A tyrosine on a helix marked the middle of this site on the LLH family phage holin from Brevibacillus. Around it lay a second tyrosine, a pair of arginines, polar glutamines and a hydrophobic patch running into a loop. The starting binder was a nanobody (VHH) of 115 residues.

Target sequence, possibly a single domain of the protein: MVTFLKGKIKKEHALRAVQYAEQAFVHLKGSEKYNEAVKYFVASMTRNKIKVTDEEVKALIESTHREWKDELNKQIK

Starting nanobody: EVQLVESGGGLVQTGDSLRLSCAASGSISDIYFMAWFRQAPGKQRELVARVLDDGTTEYADFAKVRFTISRDTAKQTVYLQMSSLRPEDTAVYYCAVFSDGRLYWGQGTQVTVSS

Co-folded model of the target and the binder:
Amino acid sequence: MVTFLKGKIKKEHALRAVQYAEQAFVHLKGSEKYNEAVKYFVASMTRNKIKVTDEEVKALIESTHREWKDELNKQIK
Amino acid sequence: EVQLVESGGGLVQTGDSLRLSCAASGSISDIYFMAWFRQAPGKQRELVARVLDDGTTEYADFAKVRFTISRDTAKQTVYLQMSSLRPEDTAVYYCAVFSDGRLYWGQGTQVTVSS
Repeated sequence: MVTFLKGKIKKEHALRAVQYAEQAFVHLKGSEKYNEAVKYFVASMTRNKIKVTDEEVKALIESTHREWKDELNKQIK
Repeated sequence: EVQLVESGGGLVQTGDSLRLSCAASGSISDIYFMAWFRQAPGKQRELVARVLDDGTTEYADFAKVRFTISRDTAKQTVYLQMSSLRPEDTAVYYCAVFSDGRLYWGQGTQVTVSS
């Protein structure tokens, strides 16, 4: 139960991190935007006292970015 | 919808101080942070500082010593106190608010620092 709730919180903040990075840094390269999203997300996890590994951060940000782009493409259509 | 009004910019001399203000209005239900960005001619927009809803502040390296961000939650207003200004600080300074997953921008206020 606790692990499931923490996983939901992680996904929510990963979405906020991707949204922020994409909107604030429209002119940066994709790798630079990724770094900004990671920095934002890690700061959020630290503030909420939620432990994350580097690999978990990478996986969450990448999958969240993919889902965000897919959803944006559907809205454009 | 969020509206942002910046003020406090202007022409100053090297070594001067300036205080920028940004008042947020409109339907603001869930502000995650308020921030200042800047963009100099021919350069990319860059974060200067932000203040989160829990009061946490984050600064770009160039701003850590000379600039202070603060927020008046009751007025939904964010400030940037800039000290020891240098010609390289010349830029348009933009207020930004992150709310409900969307980043809102002000119109910008010009800061020009002469030598």

All structures and binding effects described here were predicted by computer, and none was measured. Residues are numbered sequentially along each chain, not by an antibody scheme.

In the starting model, the central tyrosine, target Tyr20, met Phe33 of the binder's CDR1, Arg50 of CDR2 and Phe98 of CDR3. Binder Tyr32, Leu52 and Asp54 gathered around target Arg47, the CDR3 backbone hydrogen-bonded to target Gln23, and framework Phe37 covered target Ala24 and Phe25. Each mutant was built on and compared with the template, meaning the best design up to that point.

## Mutant 1: R50G and G101Y

R50G in CDR2 and G101Y in CDR3 were together predicted to be strongly deleterious. In the template, Arg50 hydrogen-bonded to target Tyr20, and the Gly101 backbone to target Gln23. The mutant could not be placed reliably, so its contacts were unknown. Glycine has no side chain to replace the arginine's bond, and tyrosine may have crowded CDR3, but the two effects could not be separated.

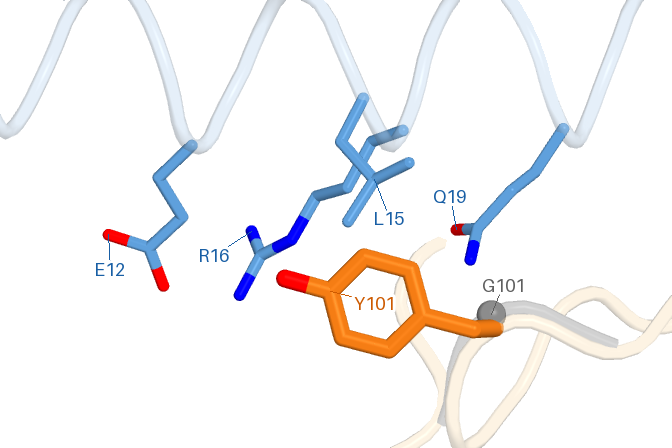
G101Y laid onto the template's pose near target Glu12, Leu15, Arg16 and Gln19, with the old side chain gray, the new one orange and target residues blue. Each close-up shows one of several predicted models, with close polar atoms joined by dashes; a bond that most other predictions lack is treated as absent in the text.

## Mutant 2: G101S and L103H

The CDR3 pair G101S and L103H was expected to hurt badly. Both original residues bonded to target Gln23 through their backbones, and Leu103 also rested against target Gln23 and Ala24. No dependable model of the new complex emerged. A polar histidine ring may have been a poor substitute for leucine beside the alanine's methyl group.

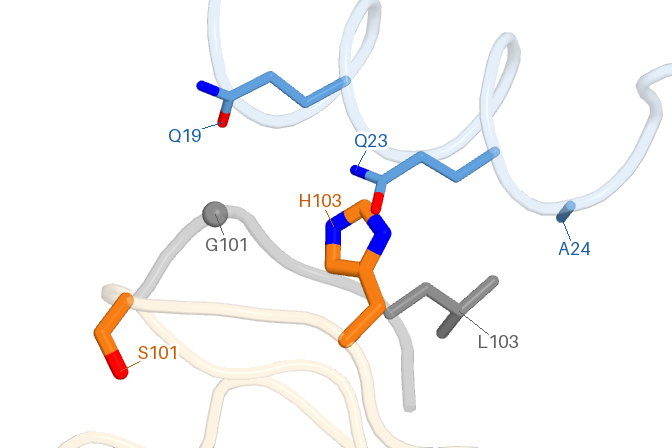
L103H and G101S overlaid on the template's pose, with target Gln19, Gln23 and Ala24.

## Mutant 3: Y32L and T56G

Combining Y32L in CDR1 with T56G in CDR2 was predicted to be beneficial. Tyr32 had lain against target Tyr40 and hydrogen-bonded to target Arg47, whereas Leu32 leaned on target Arg16, whose long carbon stem can suit an aliphatic neighbour. Thr56 had only grazed Arg47, and Gly56 made no lasting contact. The gain could have come from the new packing or from a freer CDR2 backbone. Both mutations entered the template.

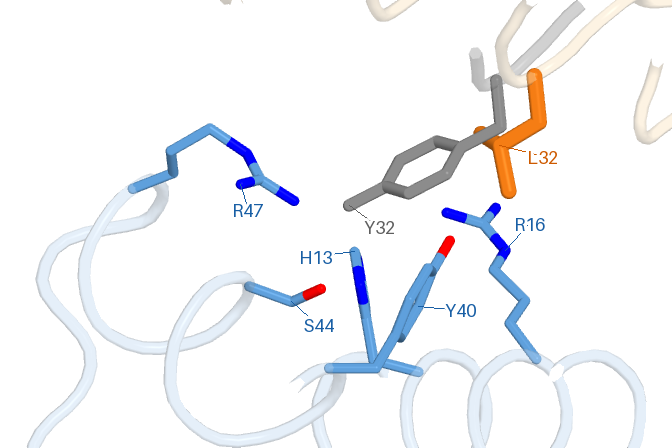
Y32L among target His13, Arg16, Tyr40, Ser44 and Arg47.

## Mutant 4: E58D and F98W

E58D in CDR2 and F98W in CDR3 were expected to hurt. The template's Glu58 formed a salt bridge with target Arg47, while Phe98 sat against target Arg16, Gln19 and Tyr20. The mutant's position on the target was uncertain. Both changes preserved chemical class but altered size, so aspartate may have fallen short of the arginine, or tryptophan may have overfilled its space.

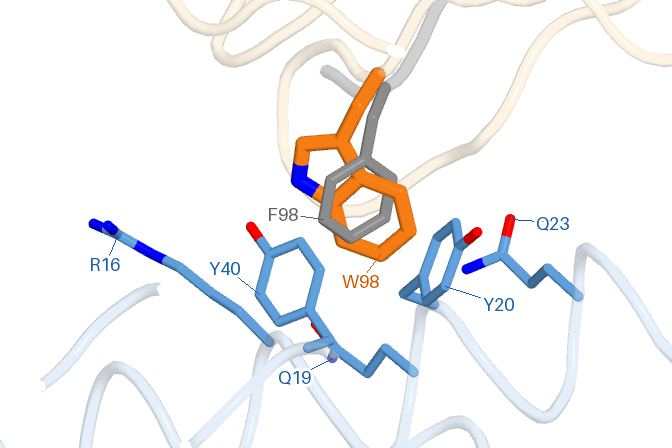
F98W beside target Arg16, Gln19, Tyr20, Gln23 and Tyr40.

## Mutant 5: L32F and L52F

The prediction for L32F in CDR1 with L52F in CDR2 was deleterious. Leu32 had touched target Arg16, and Leu52 target Arg47. Aromatic rings can stack on arginine, but no trustworthy pose showed that happening here. The larger, stiffer side chains may have been hard to accommodate together.

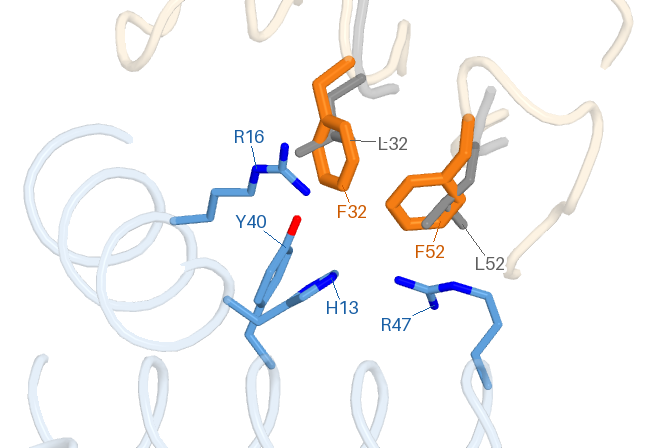
L32F and L52F with target His13, Arg16, Tyr40 and Arg47.

## Mutant 6: L32V and F33V

Shrinking adjacent CDR1 residues through L32V and F33V was expected to hurt. In the template, Leu32 reached target Arg16 and Phe33 lay against target Tyr20 and Tyr40. The mutant had no well-defined binding mode. Valine is short and branches close to the backbone, so the pair plausibly covered less of this surface.

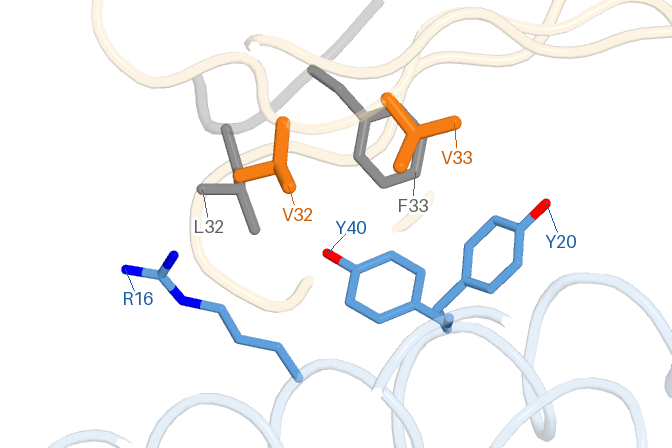
F33V and L32V facing target Arg16, Tyr20 and Tyr40.

## Mutant 7: L52F and L103Y

L52F in CDR2 with L103Y in CDR3 was predicted to be highly deleterious. Leu52 had contacted target Arg47, and Leu103 had fitted against target Gln23 and Ala24. The new contacts could not be assigned with confidence. One possibility was that a tyrosine ring at 103 pushed the binder's backbone away from its hydrogen bond to Gln23.

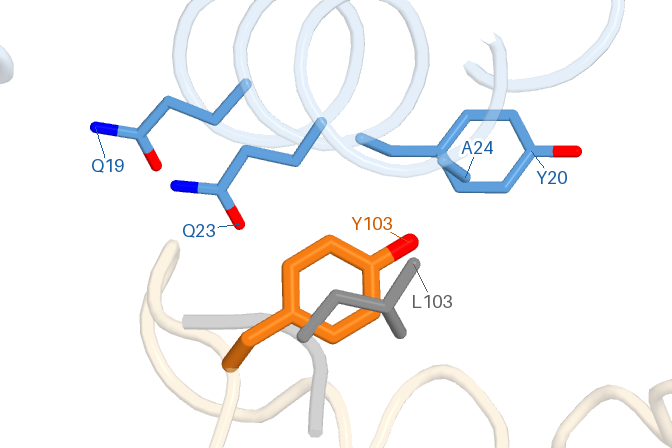
L103Y next to target Gln19, Tyr20, Gln23 and Ala24.

## Mutant 8: F33V and G101S

Together, F33V in CDR1 and G101S in CDR3 were expected to hurt. Val33 still touched target Tyr20 and Tyr40, and Ser101 kept the backbone bond to target Gln23 while adding a hydrogen bond to target Gln19.

Elsewhere, binder Arg50 shifted its packing from Tyr40 to Tyr20, and binder Leu47 and Asp54 settled against target Phe25 and Arg47, respectively. Framework Phe37 lost touch with Tyr20, as did framework Gln44 with target Leu28. These mixed changes did not clearly explain the result, but they showed that an added hydrogen bond need not improve a design.

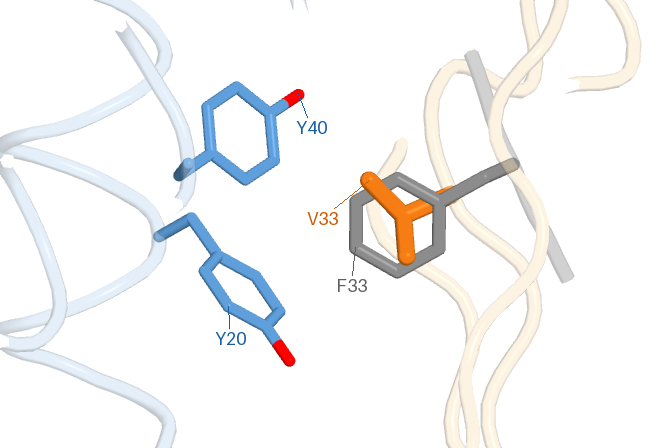
F33V with target Tyr20 and Tyr40.

## Mutant 9: D54E, F98Y and G101P

A large deleterious effect was predicted for D54E in CDR2 combined with F98Y and G101P in CDR3. Asp54 had only marginal contact with target Arg47 in this template, Phe98 met target Arg16, Gln19 and Tyr20, and Gly101 bonded to target Gln23. The mutant yielded no reliable pose. Proline restricts the backbone and lacks an amide hydrogen, which made it a reasonable but unproven suspect.

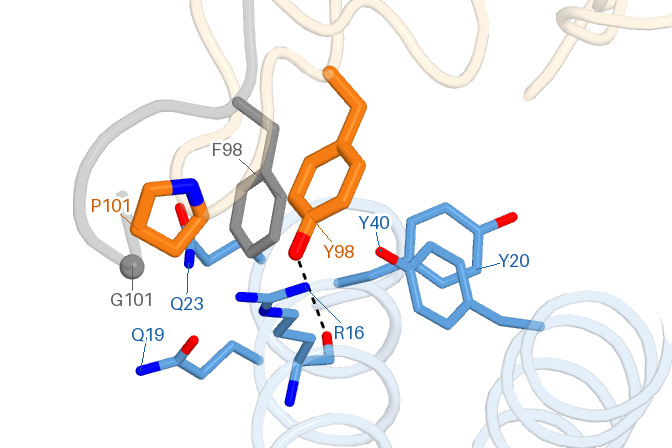
F98Y and G101P near target Arg16, Gln19, Tyr20, Gln23 and Tyr40.

## Mutant 10: R50L, R102G and L103W

R50L in CDR2, with R102G and L103W in CDR3, was expected to hurt severely. Arg50 had bonded to target Tyr20 and lain along target Tyr40. Arg102 merely brushed target Gln23, while Leu103 engaged both that glutamine and target Ala24. Where the mutant sat was unclear, but leucine could not supply the arginine's hydrogen bond, and tryptophan may have been too bulky at 103.

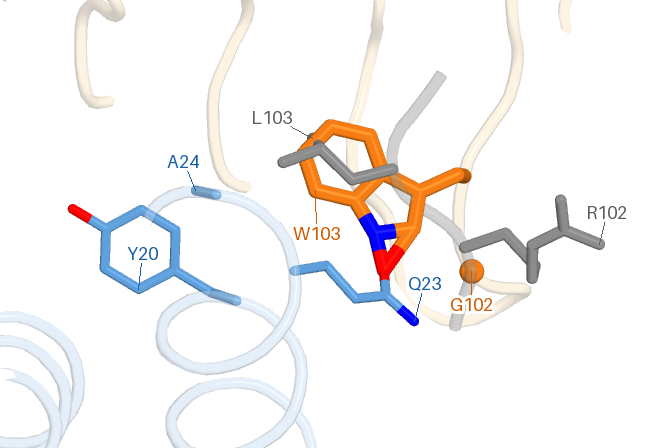
L103W and R102G beside target Tyr20, Gln23 and Ala24.

## Mutant 11: L52F, G56T and T57K

The CDR2 mutations L52F, G56T and T57K were predicted to be about neutral, and the template was kept. Phe52 rested on target Arg47 as leucine had, the restored Thr56 also reached that arginine, and position 57 made no steady contact before or after. Phenylalanine at 52 was therefore tolerable in this setting, hinting that its partners contributed to the losses in mutants 5 and 7.

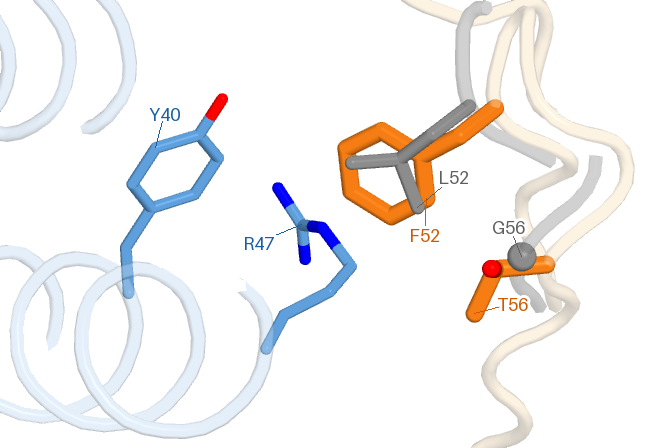
L52F and G56T with target Tyr40 and Arg47.

## Mutant 12: G101S and R102Q

Changing CDR3 with G101S and R102Q was expected to hurt. Gly101 had made a backbone bond to target Gln23, which Arg102 scarcely reached, and the mutant could not be positioned with confidence. Every mutant carrying Ser101 had fared worse than its template. This suggested that the loop favored glycine's flexibility, although the serine was never tested alone.

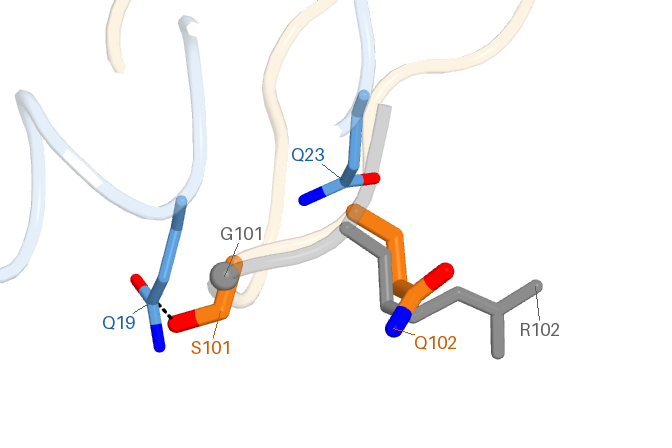
G101S and R102Q near target Gln19 and Gln23.

## Mutant 13: F33I and L52D

F33I in CDR1 and L52D in CDR2 were expected to help. Ile33 retained the contacts with target Tyr20 and Tyr40 and also reached target Arg16. Where Leu52 had simply rested on target Arg47, Asp52 formed a salt bridge with it, and both touched and hydrogen-bonded to Tyr40.

Binder Arg50 and Asp54 gained packing against Tyr20 and Arg47, while framework Phe37, Gln44 and Trp105 lost their respective contacts with target Tyr20, Leu28 and Ala24. A carboxylate suited to both an arginine and a tyrosine hydroxyl offered a likely explanation, though its effect was not isolated. Both mutations were carried forward.

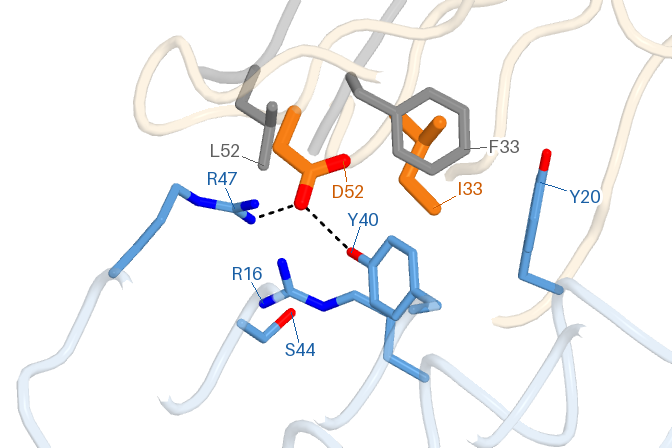
F33I and L52D among target Arg16, Tyr20, Tyr40, Ser44 and Arg47.

## Mutant 14: I33F, F98D and L103I

The CDR1 reversion I33F, joined by F98D and L103I in CDR3, was predicted to be beneficial. Phe33 touched only target Tyr20, giving up isoleucine's contacts with target Arg16 and Tyr40. Asp98 held no steady contact, although Phe98 had met target Arg16, Gln19 and Tyr20. Ile103 preserved leucine's backbone bond to target Gln23 and its packing against that residue and target Ala24.

Framework Arg45 gained a hydrogen bond to the Ala24 backbone, and binder Glu58 met target Ala43. Binder Asp52 stopped packing against Tyr40, and binder Arg50 came close to the like charge of target Arg47. The contacts at the mutated positions did not explain the gain. A small shift in pose, or added negative charge facing a basic site, may have contributed. This mutant became the template.

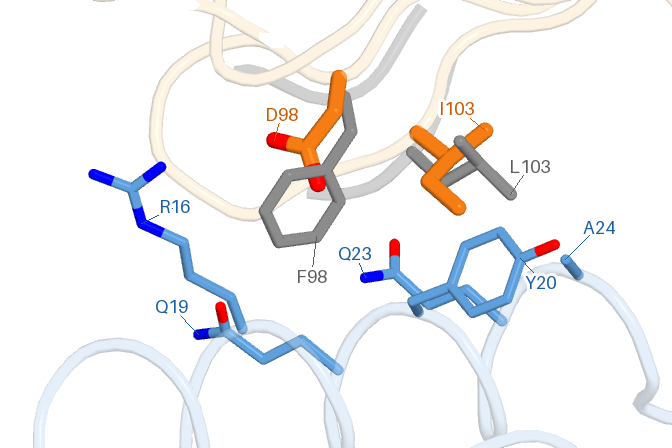
L103I and F98D with target Arg16, Gln19, Tyr20, Gln23 and Ala24.

## Mutant 15: F33W and R50L

Pairing F33W in CDR1 with R50L in CDR2 was expected to hurt greatly. Both original residues engaged target Tyr20, and Arg50 also lay against target Tyr40. No convincing complex was obtained. Any relief of repulsion from target Arg47 was apparently outweighed, perhaps by the loss of the arginine's hydrogen bond or by tryptophan's bulk.

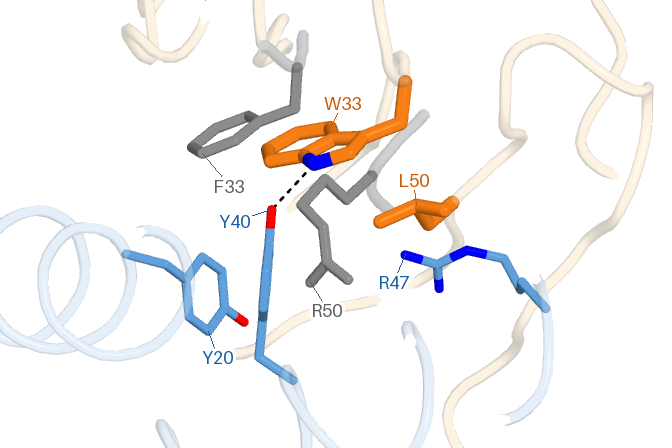
R50L and F33W beside target Tyr20, Tyr40 and Arg47.

## Mutant 16: R50V and R102T

R50V in CDR2 and R102T in CDR3 were predicted to be strongly deleterious. Arg50 had engaged target Tyr20 and Tyr40, whereas Arg102 only skimmed target Gln23. The mutant's pose remained unresolved. Losing Arg50 seemed the likelier cause, since every replacement of it accompanied a large decline, though always alongside other mutations.

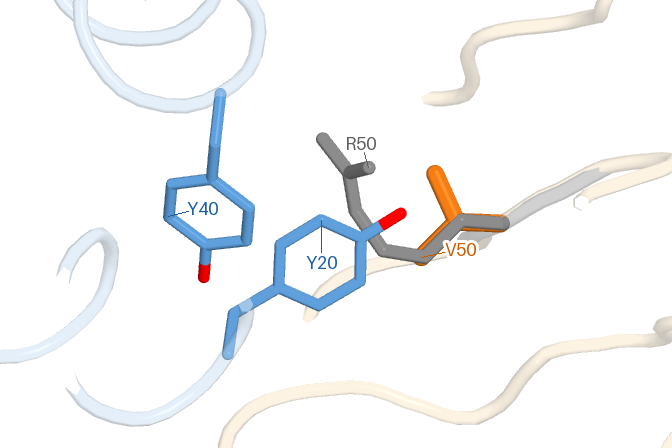
R50V superimposed on the template's pose, with target Tyr20 and Tyr40.

## The final design and what the target favored

Mutant 14 was the best design overall, differing from the start by Y32L, L52D, T56G, F98D and L103I. It was predicted to be far better than the starting nanobody, with moderate confidence in its modelled interface.

Final sequence: EVQLVESGGGLVQTGDSLRLSCAASGSISDILFMAWFRQAPGKQRELVARVDDDGGTEYADFAKVRFTISRDTAKQTVYLQMSSLRPEDTAVYYCAVDSDGRIYWGQGTQVTVSS

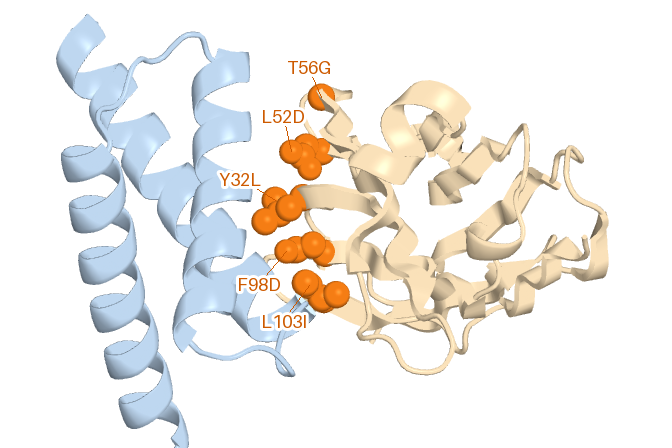
The whole final complex, with the target pale blue, the binder pale orange and the side chains that differ from the start as orange spheres.

The predictions favored acidic binder residues facing the target's arginines. Asp52, Asp54 and Glu58 formed salt bridges with target Arg47, while Asp53 paired with target Arg16, against which Leu32 also packed. At target Tyr20, they favored binder Arg50 as a hydrogen-bond partner, with phenylalanine or isoleucine at 33. In CDR3, Gly101 and an aliphatic leucine or isoleucine at 103 held the backbone against target Gln23, and position 98 did not need a ring. The framework completed the interface, with Phe37 over target Tyr20, Ala24 and Phe25, Trp105 on Ala24, and Gln44 and Arg45 at target His27.

Because mutations always came in groups, the cautions were inferences. The predictions argued against replacing binder Arg50 or Gly101, putting a ring at 103, using valine or tryptophan at 33, or enlarging the ring at 98. Overall they favored matched charges and side chains of moderate size over added aromatic bulk.